# Tuning a nanobody against an Escherichia coli AIDA repeat-containing protein

The target, an AIDA repeat-containing protein from Escherichia coli (possibly a single domain of it): GGASRVEGGSANGILIDGGSQIVKVQGHADGTTINKSGSQDVVQGSLATNTTINGGRQYVEQSTVETTTIKNGGEQRVYESRALDTTIEGGTQSLNSKSTAKNTHIFSGGTQIVDNTSTSDVIEVYSGGVLDVSGGTATNVTQHDGAILKTNTNGTTVSGTNSEGAFSIHNHVADNVLLENGGHLDINAYGSANKTIIKDKGTMS

The starting binder, a 113-residue nanobody: QVQLQESGGGLVQAGGSLRLSCAASGNIYSIYIMGWYRQAPGKEREFVAAITRSGATGYADSVKGRFTISRDNAKNTVYLQMNSLKPEDTAVYYCASSGRRYWGQGTQVTVSS

Backbone model:
């Protein structure tokens, strides 16, 4: 349960094994590993690079994170921030408060959640990986066979490709969306869906 | 600083096999995810396969069942075993790390009918 603070300086190669770290005021953390029960806050214009979230939690506010691996149920919570080059193979990245993400790879057990104010670009969703976009924006999405898309027609913008070609959600209209493995499309009162493909365990309501 | 060097490309008849290799140098974070992309003449670069250092894999639908990605972490080398090759697999194949951030120079694979 130790605690560390990086204020305007840098920390390299830190292992957070049940304790906490705060990186603030344009601080920089590189090579941090966050184990279960550990936490790291990256705030006030700070930067975290080369982070492994191994069952722990990273909170990001008004900052940038680059080259993050999220595994073993780890969690990255992103607020008013940028997340670049993220690998999610077991755990969750949540984009909130006008956050942006680019170049995200989502494997089985991983989830990216894009809230209604946030944008994610260039997303590879592999079999068993989850992309959840409800009211937000996701562009250049590649939905591989077996990938799980959870989305709606209520303010959501999505564009990408699936096994049947280009698909989109725009202006309350979903076109060519493919749902399987627990994927789901909610159609709001003014929404419509065209050419939806519902495979095993996909649903639409 | 990531350096990626592909090898193993060449000319092969349809139905044949090739094995591509990519030797990487870089820190363990920047090469945690490595993969293969390809670009055929007149087309955009497209994803082929990816593998993480822990062994999680992903494949493009067009190659699933025919291509196998693997890696040797001690040598920082990723491999692409390509079986049952088709003329439409003809492309320059690129090794990449950190998803799409770092790229090799590419190796040509040509599959004749």
């Amino acid at each position: 349960g130790g605690a560390s603070r990086v204020e305007g300086g840098s920390a390299n190669g830190i292992l957070i094994d049940g304790g906490s770290q705060i990186v603030k005021v344009q601080g920089h953390a590189d090579g941090t590993t966050i184990n279960k029960s550990g936490s790291q806050d990256v705030v006030q214009g700070s930067l975290a690079t080369n982070t492994t979230i191994n069952g722990g939690r990273q909170y990001v506010e008004q900052s940038t994170v680059e080259t993050t691996t999220i595994k073993n149920g780890g969690e990255q919570r992103v607020y008013e921030s940028r997340a670049l080059d993220t690998t999610i193979e077991g755990g969750t990245q949540s984009l909130n408060s006008k956050s942006t993400a680019k170049n995200t790879h989502i494997f089985s057990g991983g989830t990216q959640i894009v809230d209604n104010t946030s944008t994610s670009d260039v997303i590879e969703v592999y079999s068993g990986g989850v992309l959840d976009v409800s009211g937000g924006t996701a562009t250049n999405v590649t939905q591989h066979d077996g990938a799980i898309l959870k989305t709606n027609t209520n303010g959501t913008t999505v564009s990408g490709t699936n096994s049947e070609g280009a698909f989109s959600i725009h202006n309350h209209v979903a076109d060519n969306v493919l749902l399987e493995n627990g994927g789901h499309l909610d159609i709001n009162a003014y929404g419509s869906a065209n050419k939806t493909i519902i495979k095993d365990k996909g649903t639409m309501s | 600083q990531v350096q990626l060097q592909e090898s193993g490309g060449g000319l092969v008849q349809a139905g044949g096999s090739l094995r591509l290799s990519c030797a990487a140098s870089g820190n363990i974070y920047s090469i945690y995810i490595m993969g293969w992309y390809r670009q055929a003449p007149g087309k955009e670069r497209e994803f082929v396969a990816a593998i993480t250092r822990s062994g999680a894999t992903g494949y493009a639908d067009s190659v699933k069942g025919r291509f196998t990605i693997s890696r040797d972490n001690a040598k920082n080398t990723v491999y692409l075993q390509m079986n049952s090759l088709k003329p439409e697999d003809t492309a320059v194949y690129y090794c990449a790390s950190s998803g799409r951030r770092y790229w090799g120079q590419g190796t040509q694979v040509t599959v004749s009918s």

The site spans strands and loops of the target. It offers ring side chains (H105, F107, Y126, H144) and acidic ones (D85, E89, E124, D145), among others. The nanobody meets it with its three binding loops, CDR1, CDR2 and CDR3, and part of its framework.

All structures and binding changes here are computed, and none has been confirmed by measurement. Residues are numbered sequentially along each chain, without an antibody numbering scheme. Mutations are always in the binder, and each candidate is built from and compared with the running best, initially the starting binder.

## 1. Y29R and G99T

In CDR1, Y29 packs against target G31 and N50. In CDR3, G99 only grazes target N103 and H105. Do Y29R and G99T make the binder stick better?

Prediction: No, they make binding far worse. Neither new residue keeps a steady contact, and the pose shifts, breaking the salt bridge between binder K64 and target D145. Losing the tyrosine's packing may contribute, but the two effects cannot be separated. The starting binder stays.

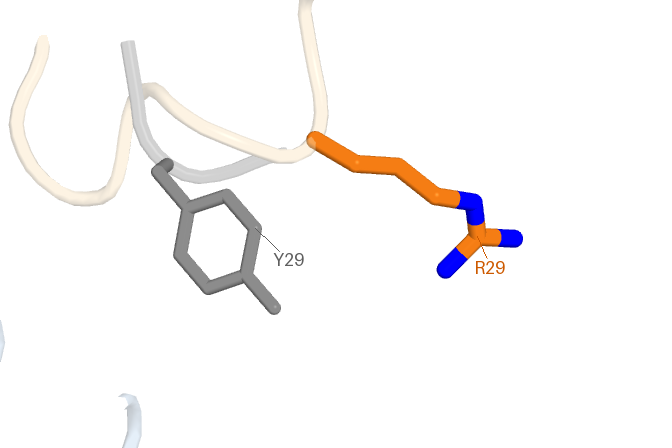
Y29R, with the old binder laid onto the new pose and no target residue near enough to draw; close-ups show old side chains in gray, new ones in orange and target residues in blue. Throughout, dashed lines are the polar contacts of just the one model drawn; some don't hold up in repeat predictions, and the text doesn't count them.

## 2. A56R

A56, in CDR2, rests against target F107. How does the A56R candidate compare with the running best?

Prediction: It binds about as well. The arginine packs against target E89 and F107 and hydrogen-bonds to the backbone of target E89 and S108. The cost of immobilizing a long, flexible side chain may cancel these gains. The mutation is not kept.

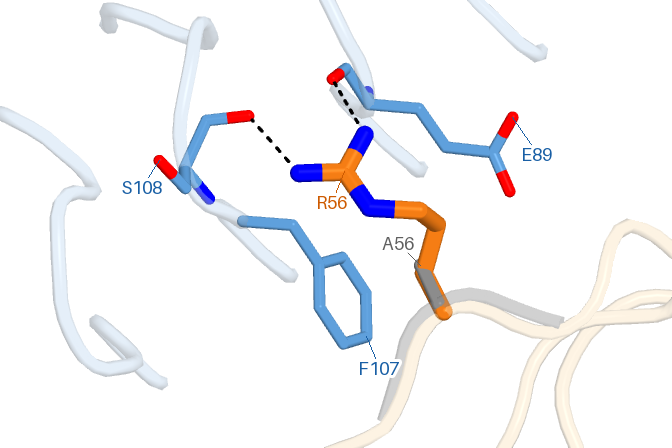
A56R with target E89, F107 and S108.

## 3. I33V

I33, in CDR1, lies against the rings of target H105 and F107. Does I33V, which removes a methyl group, hurt binding?

Prediction: No, it helps. Valine touches the same rings, while binder A50 now reaches target F107 and Y126. Binder Y29 trades target G31 for T67, and binder D61 and K64 lose their polar links to target D145. The shorter side chain may let the surrounding surface settle more snugly. I33V joins the running best.

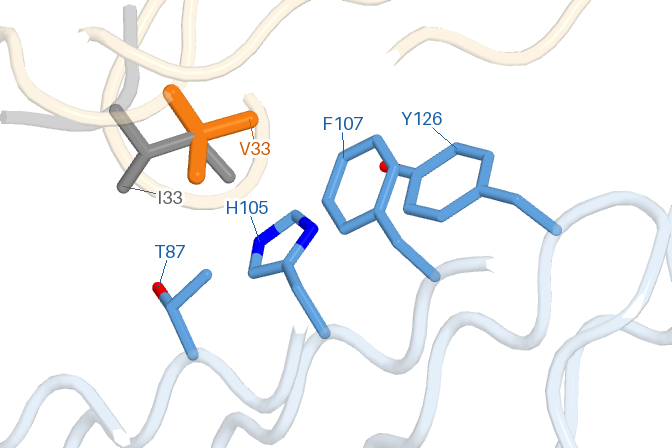
I33V with target T87, H105, F107 and Y126.

## 4. V33L and S98R

V33 packs against target H105 and F107, while S98, in CDR3, now just brushes H105. With V33L and S98R, does the binder still hold on as well?

Prediction: Yes, about as well. L33 keeps the ring contacts. R98 forms a salt bridge with target D85, a hydrogen bond to target T67 and a backbone hydrogen bond to target N103. Binder A50, however, loses target F107. A gain from one mutation could be masking a loss from the other. Neither is kept.

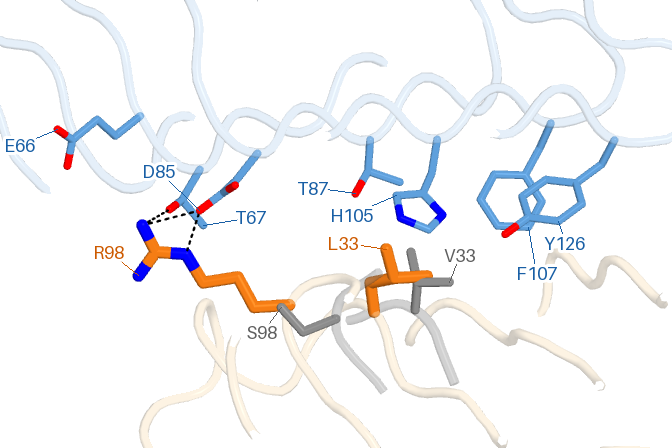
V33L and S98R with target residues including T67, D85, H105 and F107.

## 5. Y29D

In the running best, Y29 lies against target N50 and T67. Does Y29D improve the binder's grip?

Prediction: No, it makes binding far worse. Aspartate finds no steady partner. Both charged replacements tried here lose the tyrosine's contacts, which suggests that its broad, uncharged ring suits this spot better. The running best is unchanged.

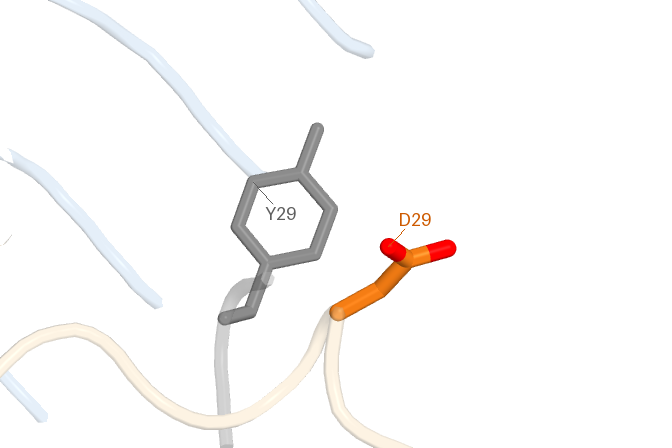
Y29D, with the old binder laid onto the new pose and no target residue near enough to draw.

## 6. T52S

Binder T52, in CDR2, hydrogen-bonds to target E89 and packs against both E89 and target F107. How does the T52S candidate fare beside the running best?

Prediction: It binds more tightly. Serine keeps the hydrogen bond and the F107 contact. CDR1 also rearranges: binder Y32 leaves target T69 and T87 for T67 and D85, hydrogen-bonding to the latter, and binder Y29 leaves target N50. The hydroxyl seems to be the useful part of residue 52, and shedding the methyl may ease the fit. T52S is carried forward.

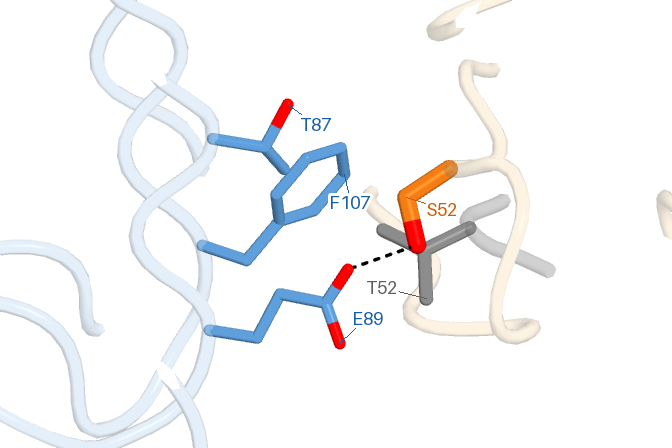
T52S with target T87, E89 and F107.

## 7. R101S

R101, in CDR3, begins with a salt bridge to target D85 but has no steady contact in the running best. Does R101S weaken binding?

Prediction: No, binding is essentially unchanged. Serine makes no lasting contact either, so the position probably contributes little in this pose. R101 stays.

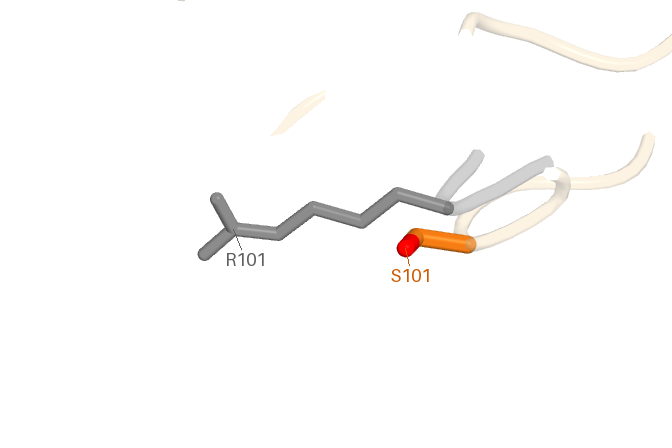
R101S, with no target residue near enough to draw.

## 8. I31L and G99R

I31, in CDR1, has no steady target contact, and G99 only skims target H105. Does the binder hold on as well with I31L and G99R?

Prediction: Yes, and even better. R99 forms a salt bridge with target D85 and packs against target N103, and binder S98 gains a backbone hydrogen bond to target H105. L31 stays out of steady contact. The new interactions point toward position 99, but an indirect effect of I31L cannot be excluded. Both mutations enter the running best.

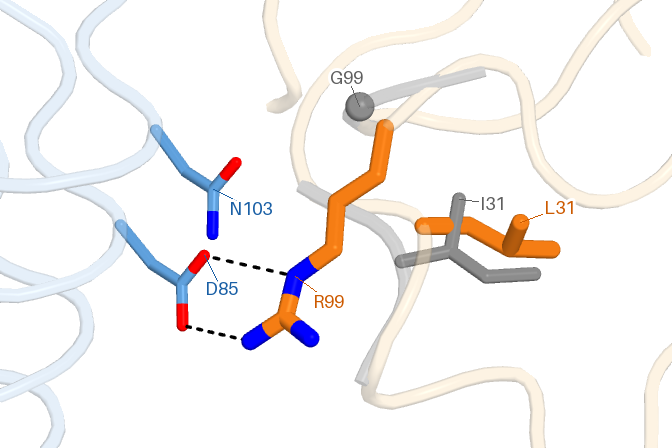
I31L and G99R with target D85 and N103.

## 9. S52K and S98D

Binder S52 hydrogen-bonds to target E89 and touches target F107, while the backbone of S98 bonds to target H105. Do S52K and S98D strengthen binding?

Prediction: No, binding becomes far worse, and the model cannot place the binder with confidence. Lysine may be too long for a spot that suits serine, or aspartate may be repelled by target D85. Without a reliable pose, both ideas remain guesses. Neither mutation is kept.

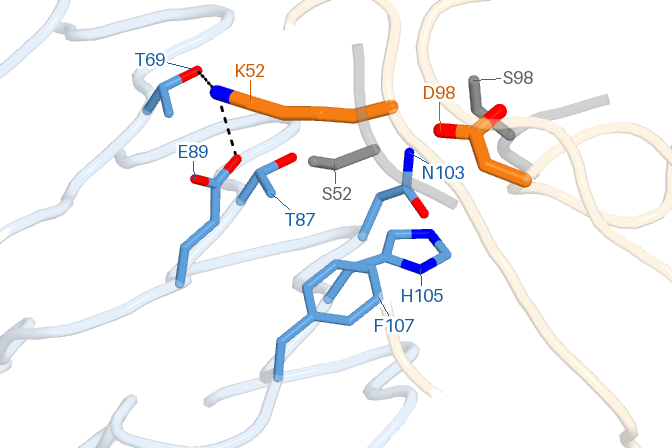
S52K and S98D with target residues including E89, N103, H105 and F107.

## 10. S98T

S98 holds target H105 through its backbone. How does S98T, which adds a methyl group, compare with the running best?

Prediction: It binds more weakly. T98 only grazes H105, without the backbone bond, and binder R100 loses its hydrogen bond to target T142. A branch so near the backbone may nudge CDR3 out of position. S98 stays.

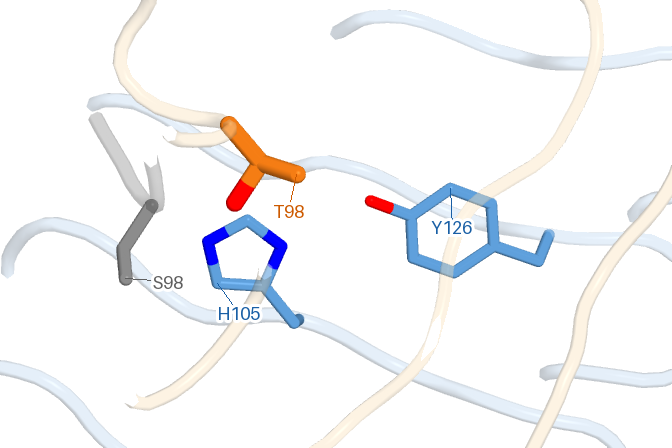
S98T with target H105 and Y126.

## 11. S98A

S98A removes the hydroxyl from the same serine, whose backbone bonds to target H105. Does that hurt binding?

Prediction: No, binding is about the same. Alanine preserves the backbone hydrogen bond, which suggests that the position of the main chain matters more than the hydroxyl. The running best keeps its serine.

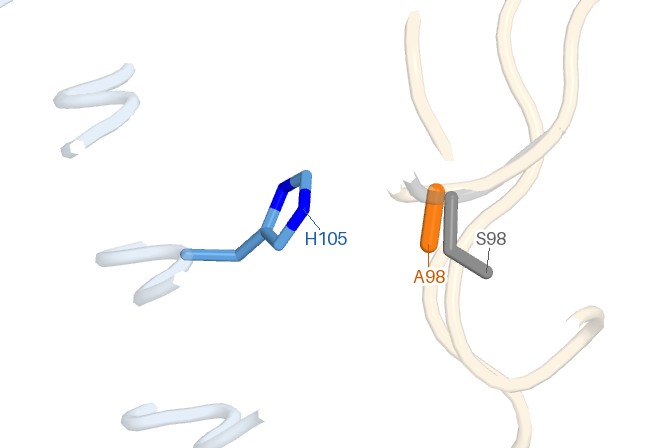
S98A with target H105.

## 12. Y32H and S54R

Y32 packs against target T67 and D85 and hydrogen-bonds to D85. In CDR2, S54 hydrogen-bonds to target E89. With Y32H and S54R, does the binder hold on as before?

Prediction: No, it holds on far less well. H32 bonds to target T87 instead. R54 leaves E89 to pack against and bond with the target's own T52, bringing its positive charge close to target K71. Lost bonds to the two acids and charge repulsion are plausible causes, though neither mutation is tested alone. Both are dropped.

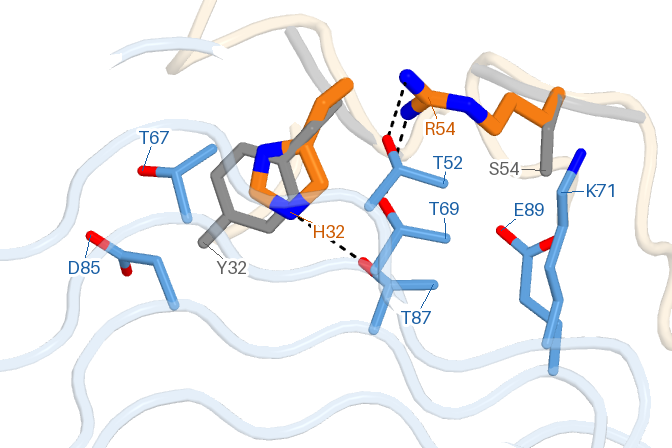
Y32H and S54R with target residues including T52, K71, D85, T87 and E89.

## 13. S98Y

S98Y puts an aromatic ring on the residue whose backbone bonds to target H105. Does it make the binder stick better?

Prediction: No, it makes binding worse. Y98 only brushes target D85, N103 and H105. As with threonine, the backbone bond and the link from binder R100 to target T142 both disappear. Rigid bulk may be the problem more than length, since flexible arginine is tolerated in candidate 4, albeit alongside V33L and in an earlier design. S98 stays.

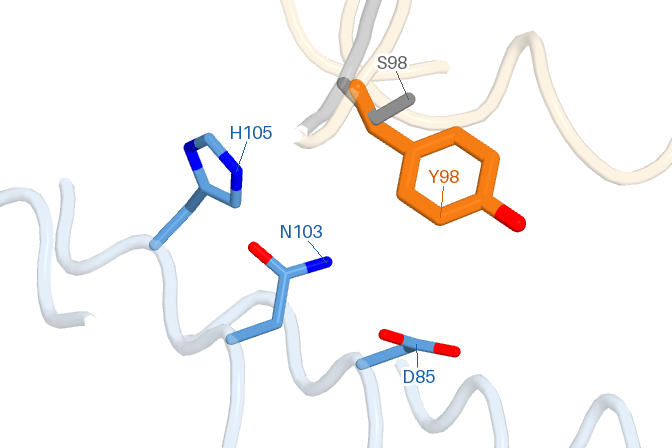
S98Y with target D85, N103 and H105.

## 14. R99N

R99 forms a salt bridge with target D85 and lies against target N103. How does the R99N candidate measure up to the running best?

Prediction: It binds about equally well. Asparagine gives up the salt bridge, keeps the N103 packing and adds a hydrogen bond to target H105. A positive charge therefore seems optional here, perhaps because another polar contact can substitute. R99 is retained.

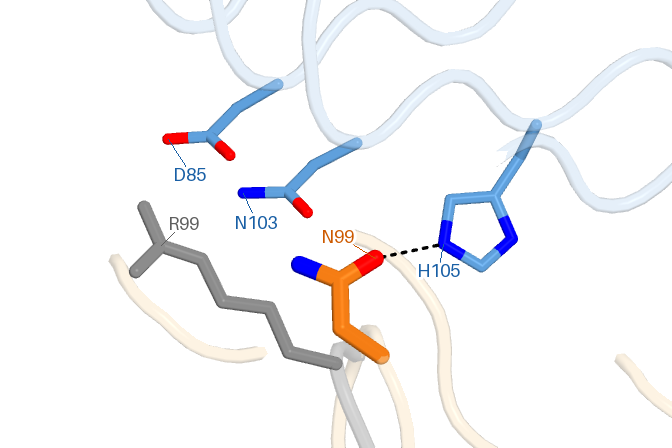
R99N with target D85, N103 and H105.

## 15. V33G and G58L

V33 sits against target H105 and F107, and G58, in CDR2, lightly touches target F107 and Y126. Do V33G and G58L hurt binding?

Prediction: Yes, they hurt it badly, and no reliable pose emerges. Glycine would remove the side chain that meets the rings, and leucine might crowd the same patch, but either could be responsible. Neither is kept.

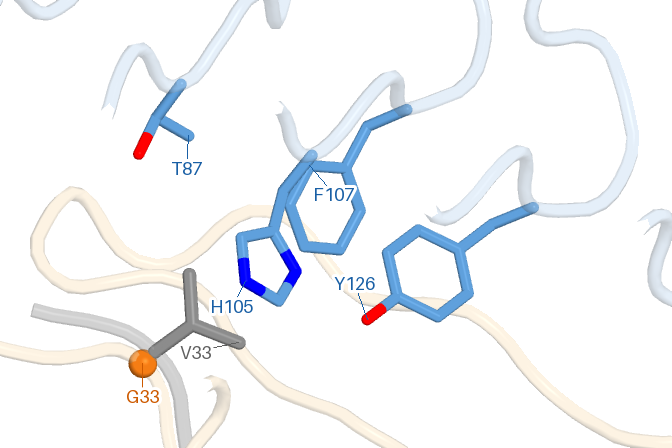
V33G with target T87, H105, F107 and Y126, the variant laid onto the earlier design's pose.

## The best design

Candidate 8, carrying I31L, I33V, T52S and G99R, is the best overall. It is predicted to bind far better than the starting binder, with a confidently modelled interface.

Its sequence: QVQLQESGGGLVQAGGSLRLSCAASGNIYSLYVMGWYRQAPGKEREFVAAISRSGATGYADSVKGRFTISRDNAKNTVYLQMNSLKPEDTAVYYCASSRRRYWGQGTQVTVSS

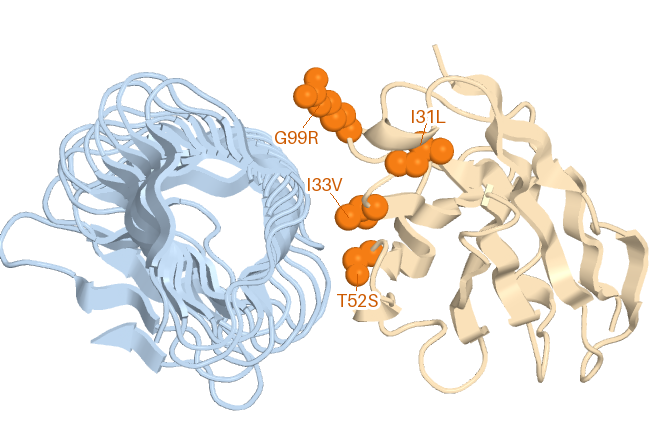
The whole final complex, with the target in pale blue, the binder in pale orange and side chains that differ from the start as orange spheres.

## What this target wants

The predictions favor compact side chains against the target's rings. Binder V33 covers target H105 and F107 and does better than isoleucine, while binder A56 touches F107 and A50 meets target Y126. From the framework, F47 packs against target Y126 and H144, though no candidate tests it.

Around that patch, the models favor polar partners for the target's acids. Binder S52 and S54 offer small hydroxyl groups to target E89, binder Y32 and R99 engage target D85, and binder R100 pairs with target E124 and bonds to T142. Asparagine serves about as well as arginine at 99. Position 98 suits serine or alanine, which preserve the backbone bond to target H105.

The predictions argue against threonine or tyrosine at 98 and against replacing Y29 with a charged residue, although Y29 is not among the final design's steady contacts. The pairs S52K with S98D, Y32H with S54R, and V33G with G58L are also best avoided, with the blame unresolved within each. Extra contacts alone, as with A56R, need not raise predicted affinity, whereas trimming a methyl group at 33 or 52 does.